The surface covered by this nanobody is a patchwork of strand and helix on acireductone dioxygenase from Gallaecimonas. A stretch of strand runs through it, flanked by helical segments that mix greasy and charged side chains, and by a tryptophan near the enzyme's C-terminus.

Target: MTILTLCSENGIELGSWTDSAVIGEKLAAVGIDYQHLATRPLDDLSPEAVMACYQDAIANWQQQGGYQSVDVVSLQPDNPNAGELRRKFLDEHIHSEDEVRFFAAGSGIFYLHLNHHVYALTCTQGDFLSVPAGTRHWFDMGLEPYFVAVRLFTNPDGWVAQHTGDPVASNFIDAA

Starting nanobody: EVQLVESGGGLVQAGGSLRLSCVASGITIKSRAMAWYRQPPGNERDWVATIDLLNTLYADSVKGRFTVSRDNAKNTLYLQMNSLEPEDTATYYCWDYLFEIWGQGTLVTVSS

Computed backbone of the complex, before any changes:
């Protein structure tokens, strides 16, 4: 179930919401585009199958938002690289270009560091999030990761993460 | 351990060609977004080319001269560089967008 939680930088919960329209309104107020979109059945969670399943939607998103490149992240709990990936994603960073993430399956927590607060968005199947360039964020896939996400970037150079050096994410590790 | 190892650099005369290789280990490169970057002497890293499942994308300075490709069976990313110019002189790196890792680079020197 999708949940938005507003927190202090120290990890203290200040509010939470589960209604998609309310979540969208809260995130729009800080410059983040959120939508809950219809999903399609997936028999095969491979990047190729996900791309094929959503090909028309991806093409439309690329045209509408000017996203030049796309990939699919598909992780299962038994992935031998899960610990390394989790550590890399847990560190606060920015991108120099806009990015979109769409959850085709599974879940993870997107943390957005905005206006001296942290917005923790538990993303689930159907969640669509557009993150503007320069937005400080990190992602916690949890200790037993299971998710399938389509990622789109406006410029492939913008995918190179720029780590902020801010340790704020350490205040939220146990939430996953 | 996930590693990327570039090779195929060297000295070449302007107008020449080189093919760079990036061998991945610890990950499978199939269907992944990957890129080539280059760092000219004394300058920052510049994006060169990206390959994802659907597209290949190129910086304007190399478009029509360079081609990115991959061989999934060899777990290897390639950069075919034709019509090389002195401005192409750089250390070339491959990059994996998911693991956010670089190789150690391979030096290309284009003499006039």
């Amino acid at each position: 179930m999708t949940i938005l939680t507003l927190c202090s930088e120290n990890g203290i919960e200040l509010g939470s919401w589960t209604d998609s329209a309310v979540i969208g309104e809260k995130l729009a107020a800080v410059g983040i585009d959120y939508q809950h979109l219809a999903t399609r059945p997936l028999d095969d969670l491979s990047p190729e199958a996900v791309m094929a399943c959503y090909q028309d939607a991806i093409a439309n998103w690329q045209q509408q938002g000017g996203y030049q490149s796309v990939d699919v992240v598909s992780l299962q709990p038994d992935n031998p690289n899960a610990g390394e990936l989790r550590r890399k994603f847990l560190d606060e960073h920015i991108h120099s270009e806009d990015e979109v993430r769409f959850f085709a399956a599974g879940s993870g927590i997107f943390y957005l560091h905005l206006n001296h607060h942290v917005y923790a968005l538990t993303c689930t199947q159907g969640d669509f999030l557009s993150v503007p360039a320069g937005t400080r964020h990190w992602f916690d896939m949890g200790l037993e990761p299971y998710f399938v996400a389509v990622r789109l970037f406006t410029n492939p150079d913008g995918w190179v993460a720029q780590h902020t050096g801010d340790p704020v994410a350490s205040n939220f590790i146990d939430a996953a | 351990e996930v590693q990327l190892v570039e090779s195929g650099g060297g000295l070449v005369q302007a107008g020449g060609s080189l093919r760079l290789s990036c061998v991945a280990s610890g990950i499978t490169i199939k269907s992944r977004a990957m890129a080539w970057y280059r760092q000219p002497p004394g300058n920052e890293r510049d994006w060169v080319a990206t390959i994802d499942l659907l597209n290949t994308l190129y910086a304007d300075s190399v478009k029509g001269r360079f081609t990115v490709s991959r061989d999934n069976a060899k777990n290897t990313l390639y950069l075919q560089m034709n019509s090389l110019e002195p401005e192409d002189t750089a250390t070339y790196y491959c990059w994996d967008y998911l693991f956010e890792i670089w190789g150690q680079g391979t030096l290309v020197t284009v003499s006039s």

Numbering is sequential along each chain, not by an antibody scheme. All structures and effects on binding described here are computed, not measured.

At the start, CDR1 meets the target's Pro47 and Glu48, CDR2 lies along its Gln68 to Val70, and CDR3 reaches its Val73, Leu85 and Phe89. Framework residues help cover target Pro156 to Val160. Each variant carries substitutions in the binder and is compared with the parent, the best design so far.

The first variant combines D52E, Y97A and L98P. Binder Asp52 hydrogen-bonds to the target's Val70 backbone, Tyr97 lies against its Pro156 and Trp159, and Leu98 against its Val73, Leu85 and Phe89. The variant outperforms the starting design in silico and becomes the parent. Glu52 adds a hydrogen bond to target Ser69, Ala97 keeps Trp159 while its backbone bonds to Arg151, and Pro98 rests on Asp71. A trimmer, stiffer CDR3 may sit better, though credit cannot be divided.

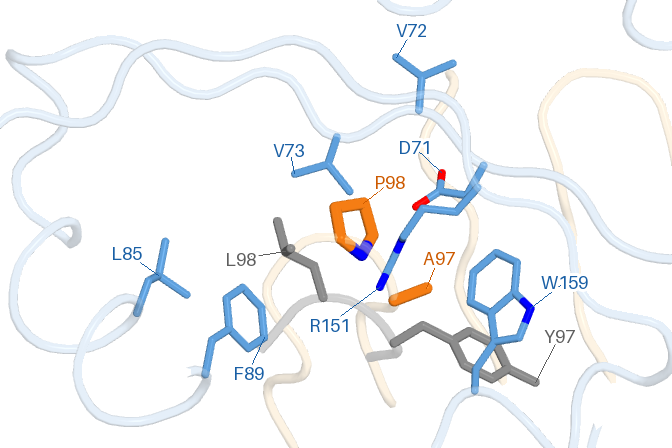
L98P and Y97A near target Asp71, Arg151 and Trp159, with old side chains gray, new ones orange and target residues blue. The close-ups each come from a single predicted structure, whose polar contacts are dashed; the text follows the consensus of the predictions, so the two can differ.

Next come P98A and E100M. Binder Pro98 touches target Asp71, while Glu100 contacts the target's Lys88 and Phe89 and forms a salt bridge with its Arg151. The pair underperforms badly in silico, yielding no reliable complex. Loosening the loop while removing a charge may be too much.

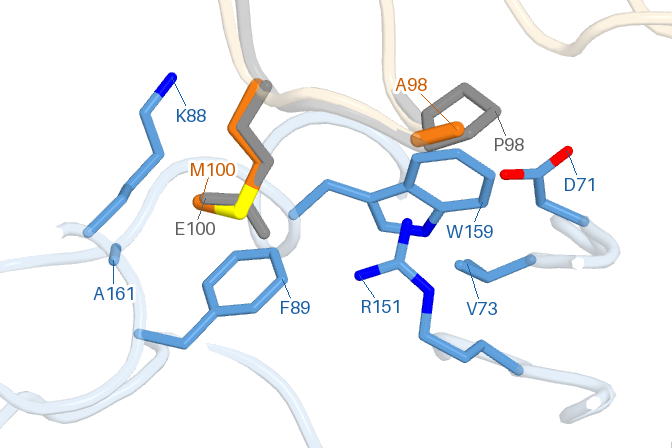
E100M and P98A, overlaid on the parent's pose, near target Asp71, Phe89 and Arg151.

T50L, L57H and P98R alter binder Thr50, which grazes target Pro156, Leu57, which contacts Ser69 and Pro156, and Pro98 beside Asp71. In silico, this variant underperforms by a wide margin and cannot be placed with confidence. An arginine might pair with the target's Asp71, but could also be repelled by its Arg151.

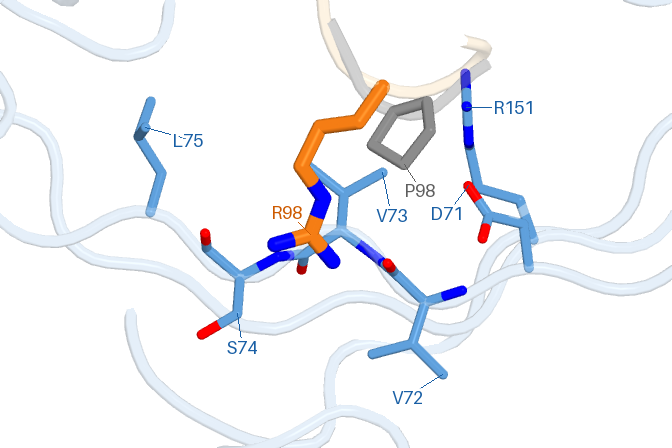
P98R, overlaid on the parent's pose, near target Asp71, Val73 and Arg151.

L57I and A97Q change the same binder leucine and the alanine that contacts target Trp159 and Arg151. The result heavily underperforms the parent in silico. With no dependable structure, the cause is unclear.

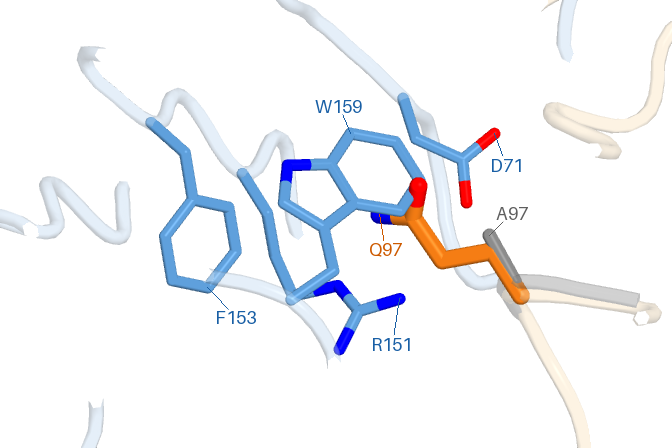
A97Q, overlaid on the parent's pose, near target Arg151 and Trp159.

A33L and A97D replace two binder alanines that touch target Trp159, with Ala33 also bonding through its backbone to Asp71. Here the variant underperforms severely in silico, and its position is uncertain. Leucine may be too large for the spot between those target residues.

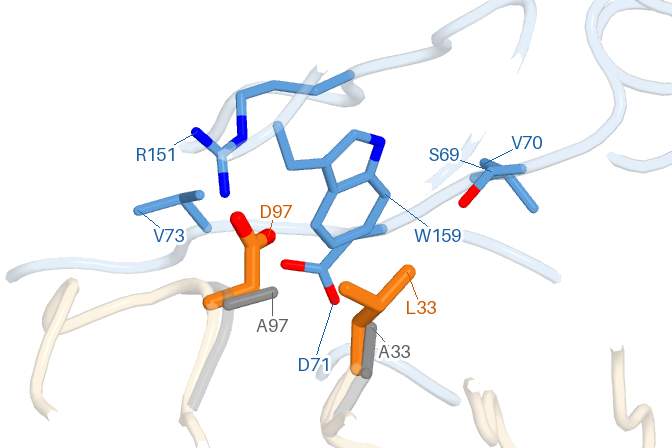
A33L and A97D, overlaid on the parent's pose, near target Asp71 and Trp159.

S31I, P98A and F99L affect binder Ser31, hydrogen-bonded to target Glu48, Pro98 on Asp71, and Phe99 against Leu75 and Leu85. The trio greatly underperforms in silico, without a credible docking. Losing a hydroxyl, a backbone constraint and an aromatic ring could each contribute.

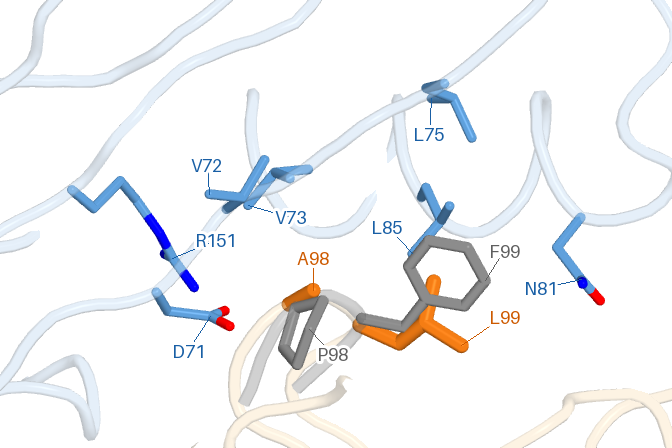
F99L and P98A, overlaid on the parent's pose, near target Val73, Leu75 and Leu85.

S31D, L53F and F99V revisit that serine and phenylalanine, adding binder Leu53, which lies against target Glu48 and Met51. This set underperforms sharply in silico and has no trustworthy pose. Aspartate may repel the target's Glu48, and valine may fall short of its leucines.

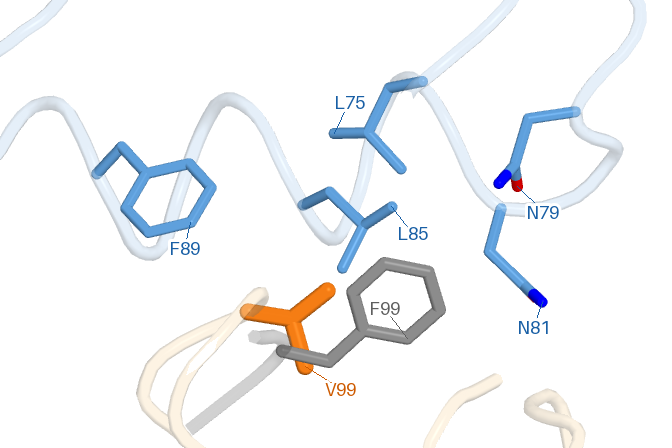
F99V near target Leu75, Leu85 and Phe89.

L54Y and A97I enlarge binder Leu54, which just brushes target Met51, and Ala97 beside Trp159. The variant underperforms markedly in silico, and no arrangement is convincing. Crowding is possible, but no contacts are available to support it.

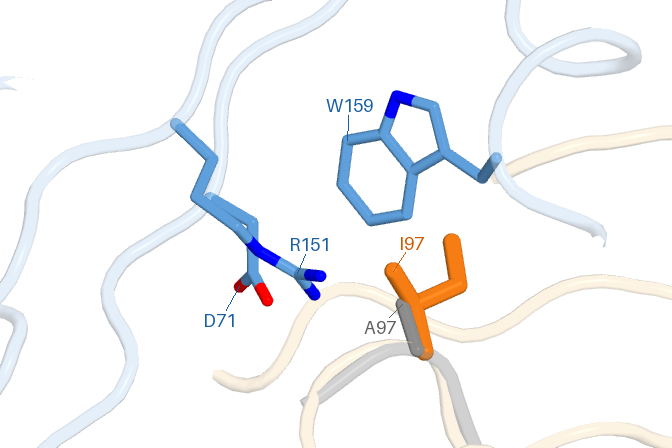
A97I, overlaid on the parent's pose, near target Asp71, Arg151 and Trp159.

L53I and E100M change the binder's leucine on target Glu48 and Met51 and its glutamate paired with Arg151. Together they underperform in silico. Ile53 now touches target Pro47, Met51 and Val72, while Met100 keeps only Phe89. The salt bridge and two backbone hydrogen bonds to target Lys88 disappear, which probably outweighs the new packing.

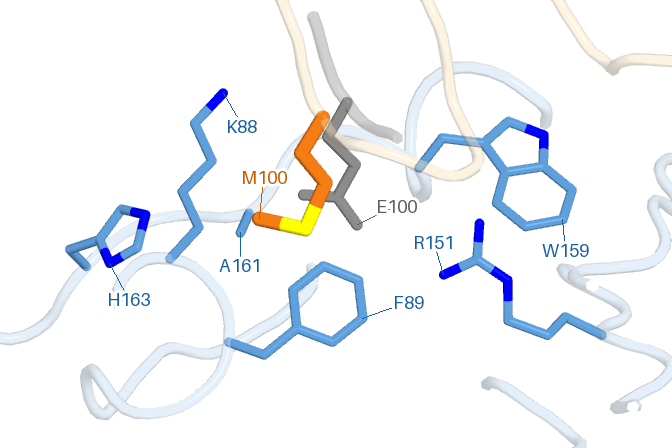
E100M near target Lys88, Phe89 and Arg151.

R32H and E52S involve binder Arg32, which scarcely reaches target Asp71, and Glu52, hydrogen-bonded to Ser69 and the Val70 backbone. This pair outperforms the parent in silico by a large margin and is carried forward. His32 packs against target Val73, and Ser52 retains contact with Ser69. Binder Ser31 leaves target Glu48 and bonds to the Val72 backbone, while the binder's N-terminus gains contacts with Asn81 and Glu84. The shorter side chains plausibly let the loops settle along the target's strand.

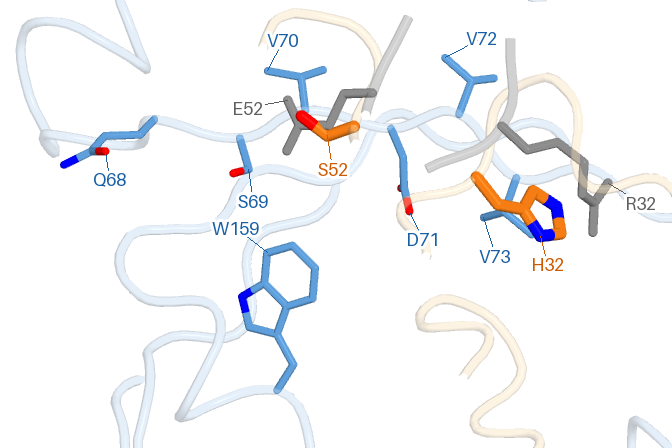
E52S and R32H near target Ser69, Val70, Asp71 and Val73.

On this new parent, T28D and E100M change binder Thr28, which has no stable contact, and Glu100, which touches target Phe89 and bonds through its backbone to Lys88. The variant underperforms in silico. Asp28 finds no partner, and Met100 adds target His93 and Ala161 but again loses the Lys88 bond. Binder Lys30 also loses its salt bridge to target Glu48. Extra nonpolar contact seems a poor exchange for these links.

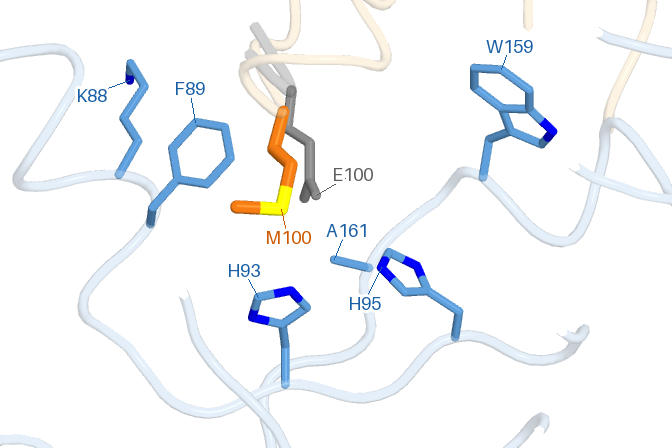
E100M near target Lys88, Phe89, His93 and Ala161.

L57I and P98V alter binder Leu57 on target Pro156 and Pro98, now against Val73 and Arg151. In silico they underperform substantially. Ile57 adds target Gln68, but Val98 keeps only Val73. Binder His32 loses target Val73, and Asn55 its bond to Ser69, suggesting a disturbed fit along the strand.

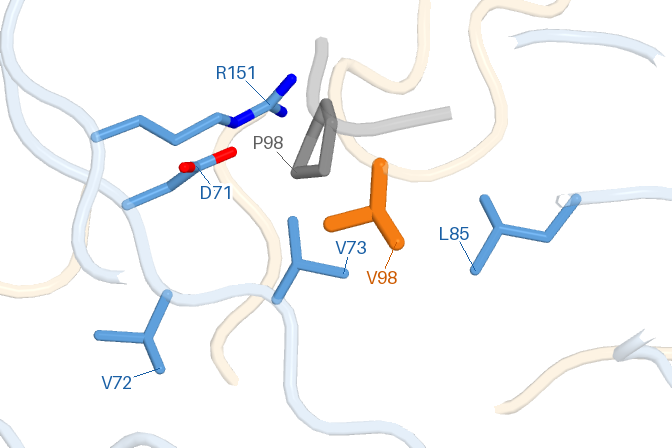
P98V near target Val73 and Arg151.

G26L, S31I and T50S change binder Gly26, backbone-bonded to target Asn81, Ser31, hydrogen-bonded to Val72, and Thr50, against Pro156 and Trp159. The combination underperforms considerably in silico. Leu26 keeps its bond, but Ile31 packs without hydrogen-bonding, Ser50 loses target Pro156, and several contacts of the binder's N-terminus vanish. The serine hydroxyl at position 31 may help hold CDR1 against the strand.

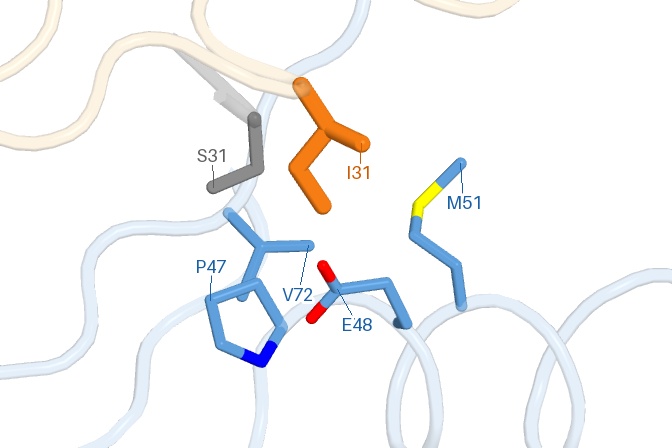
S31I near target Pro47 and Val72.

K30N and F99H replace binder Lys30, salt-bridged to target Glu48, and Phe99, nestled against Val73, Leu85 and Phe89. The variant underperforms steeply in silico. The nanobody adopts another pose, in which neither new residue holds a contact. Removing both a charge pair and a hydrophobic anchor likely destabilizes the parent's arrangement.

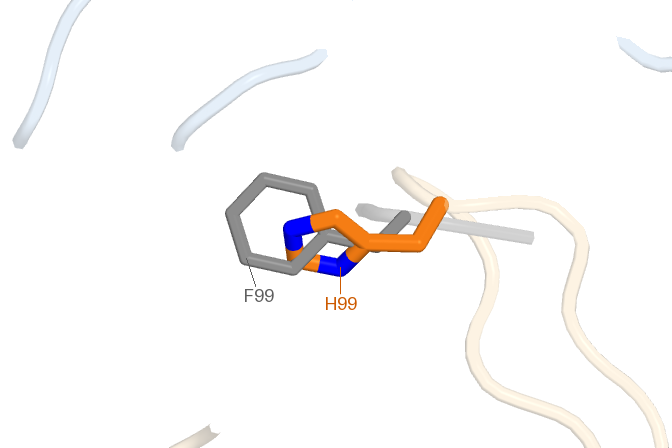
F99H, with the parent binder overlaid on the new pose and no target residue close enough to draw.

H32R and S52D restore the starting residues where binder His32 touches target Val73 and Ser52 touches Ser69. This reversal strongly underperforms in silico. Arg32 has no lasting partner, and Asp52 bonds to the target's Val70 backbone. Binder Ser31 returns to target Glu48, and N-terminal contacts are lost, supporting the idea that this pair governs how the nanobody sits.

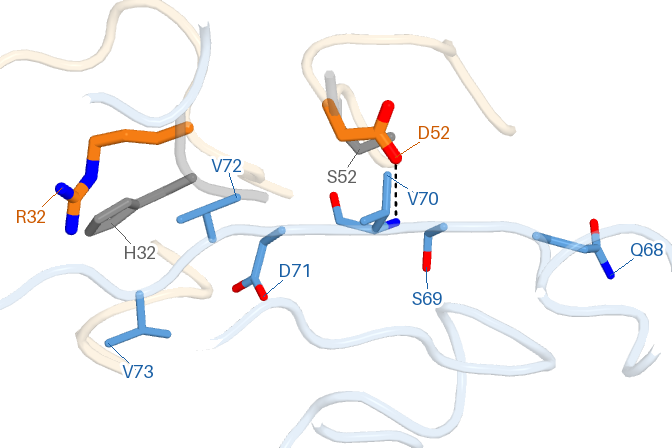
S52D and H32R near target Ser69, Val70 and Val73.

S52A, L54I and P98Y affect binder Ser52 on target Ser69, Leu54 on Val70, and Pro98 on Val73 and Arg151. The outcome is a large underperformance in silico, with placement unresolved. Tyrosine may fit poorly in proline's compact site, though the other changes could matter too.

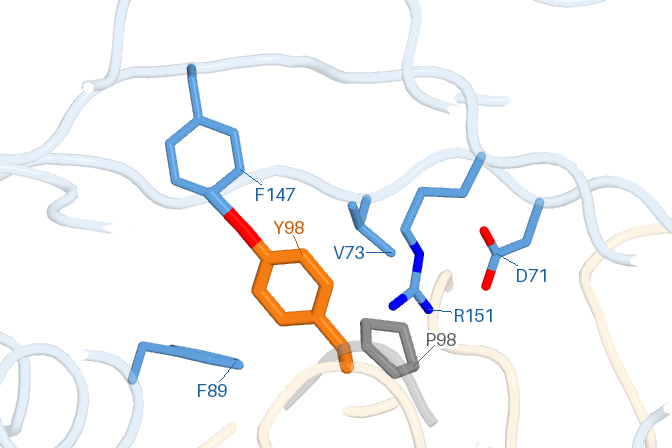
P98Y near target Val73, Phe89 and Arg151.

L57F and E100L change binder Leu57 on target Pro156 and Glu100 beside Lys88 and Phe89. This more hydrophobic variant underperforms dramatically in silico, with no well-defined complex. That fits the earlier losses involving both positions, without singling out either.

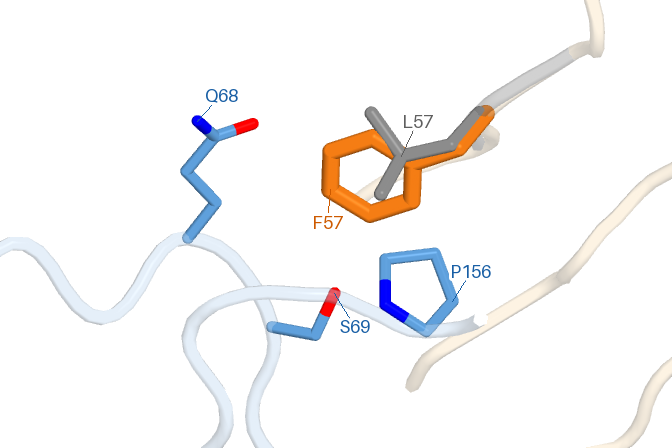
L57F, overlaid on the parent's pose, near target Gln68, Ser69 and Pro156.

T50N and A97D alter binder Thr50, against target Pro156 and Trp159, and Ala97, against Trp159. The variant roughly matches the parent in silico, and the parent is retained. Both new residues preserve that packing, and Asp97 gains a salt bridge with target Arg151. Lost contacts between binder Trp47 and target Asp157, and binder Ile101 and target Lys88, may offset the gain. Position 97 can therefore accept more than alanine in this setting.

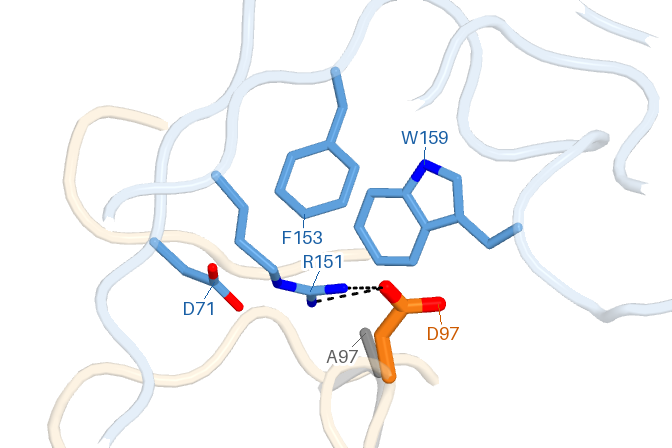
A97D near target Asp71, Arg151 and Trp159.

The best design overall carries R32H, D52S, Y97A and L98P. It far outperforms the starting nanobody in silico, with a confidently predicted interface.

Final nanobody: EVQLVESGGGLVQAGGSLRLSCVASGITIKSHAMAWYRQPPGNERDWVATISLLNTLYADSVKGRFTVSRDNAKNTLYLQMNSLEPEDTATYYCWDAPFEIWGQGTLVTVSS

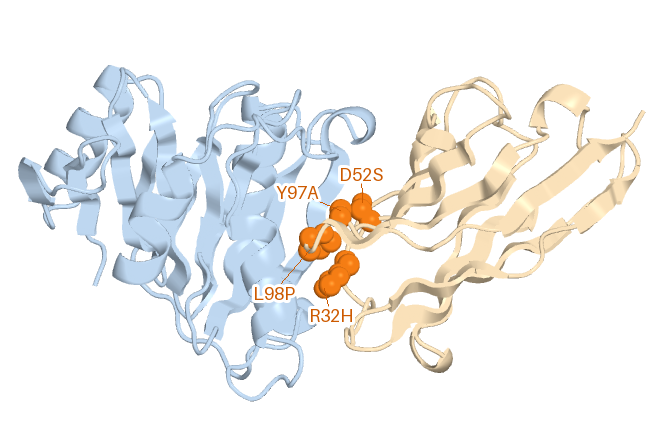
The final complex, with the target pale blue, the binder pale orange and side chains that differ from the start as orange spheres.

The predictions favor a binder that lies closely along the target's strand from Gln68 to Val73, with serine at binder position 31 bonding to the backbone, histidine at 32 on target Val73, and small residues at 33 and 52. In CDR3, they favor proline at 98, phenylalanine at 99 against target Val73, Leu85 and Phe89, and glutamate at 100 beside Lys88. Binder Lys30 complements target Glu48, while binder Ala97 (or aspartate, alongside Asn50) and Trp95 cover target Trp159.

They disfavor the charged pairs tried at binder positions 32 and 52, greasy replacements at 31 or 100, and giving up Leu57, Pro98 or Phe99. Because every variant changes several residues, these preferences are inferred from combinations, and none rests on an isolated substitution.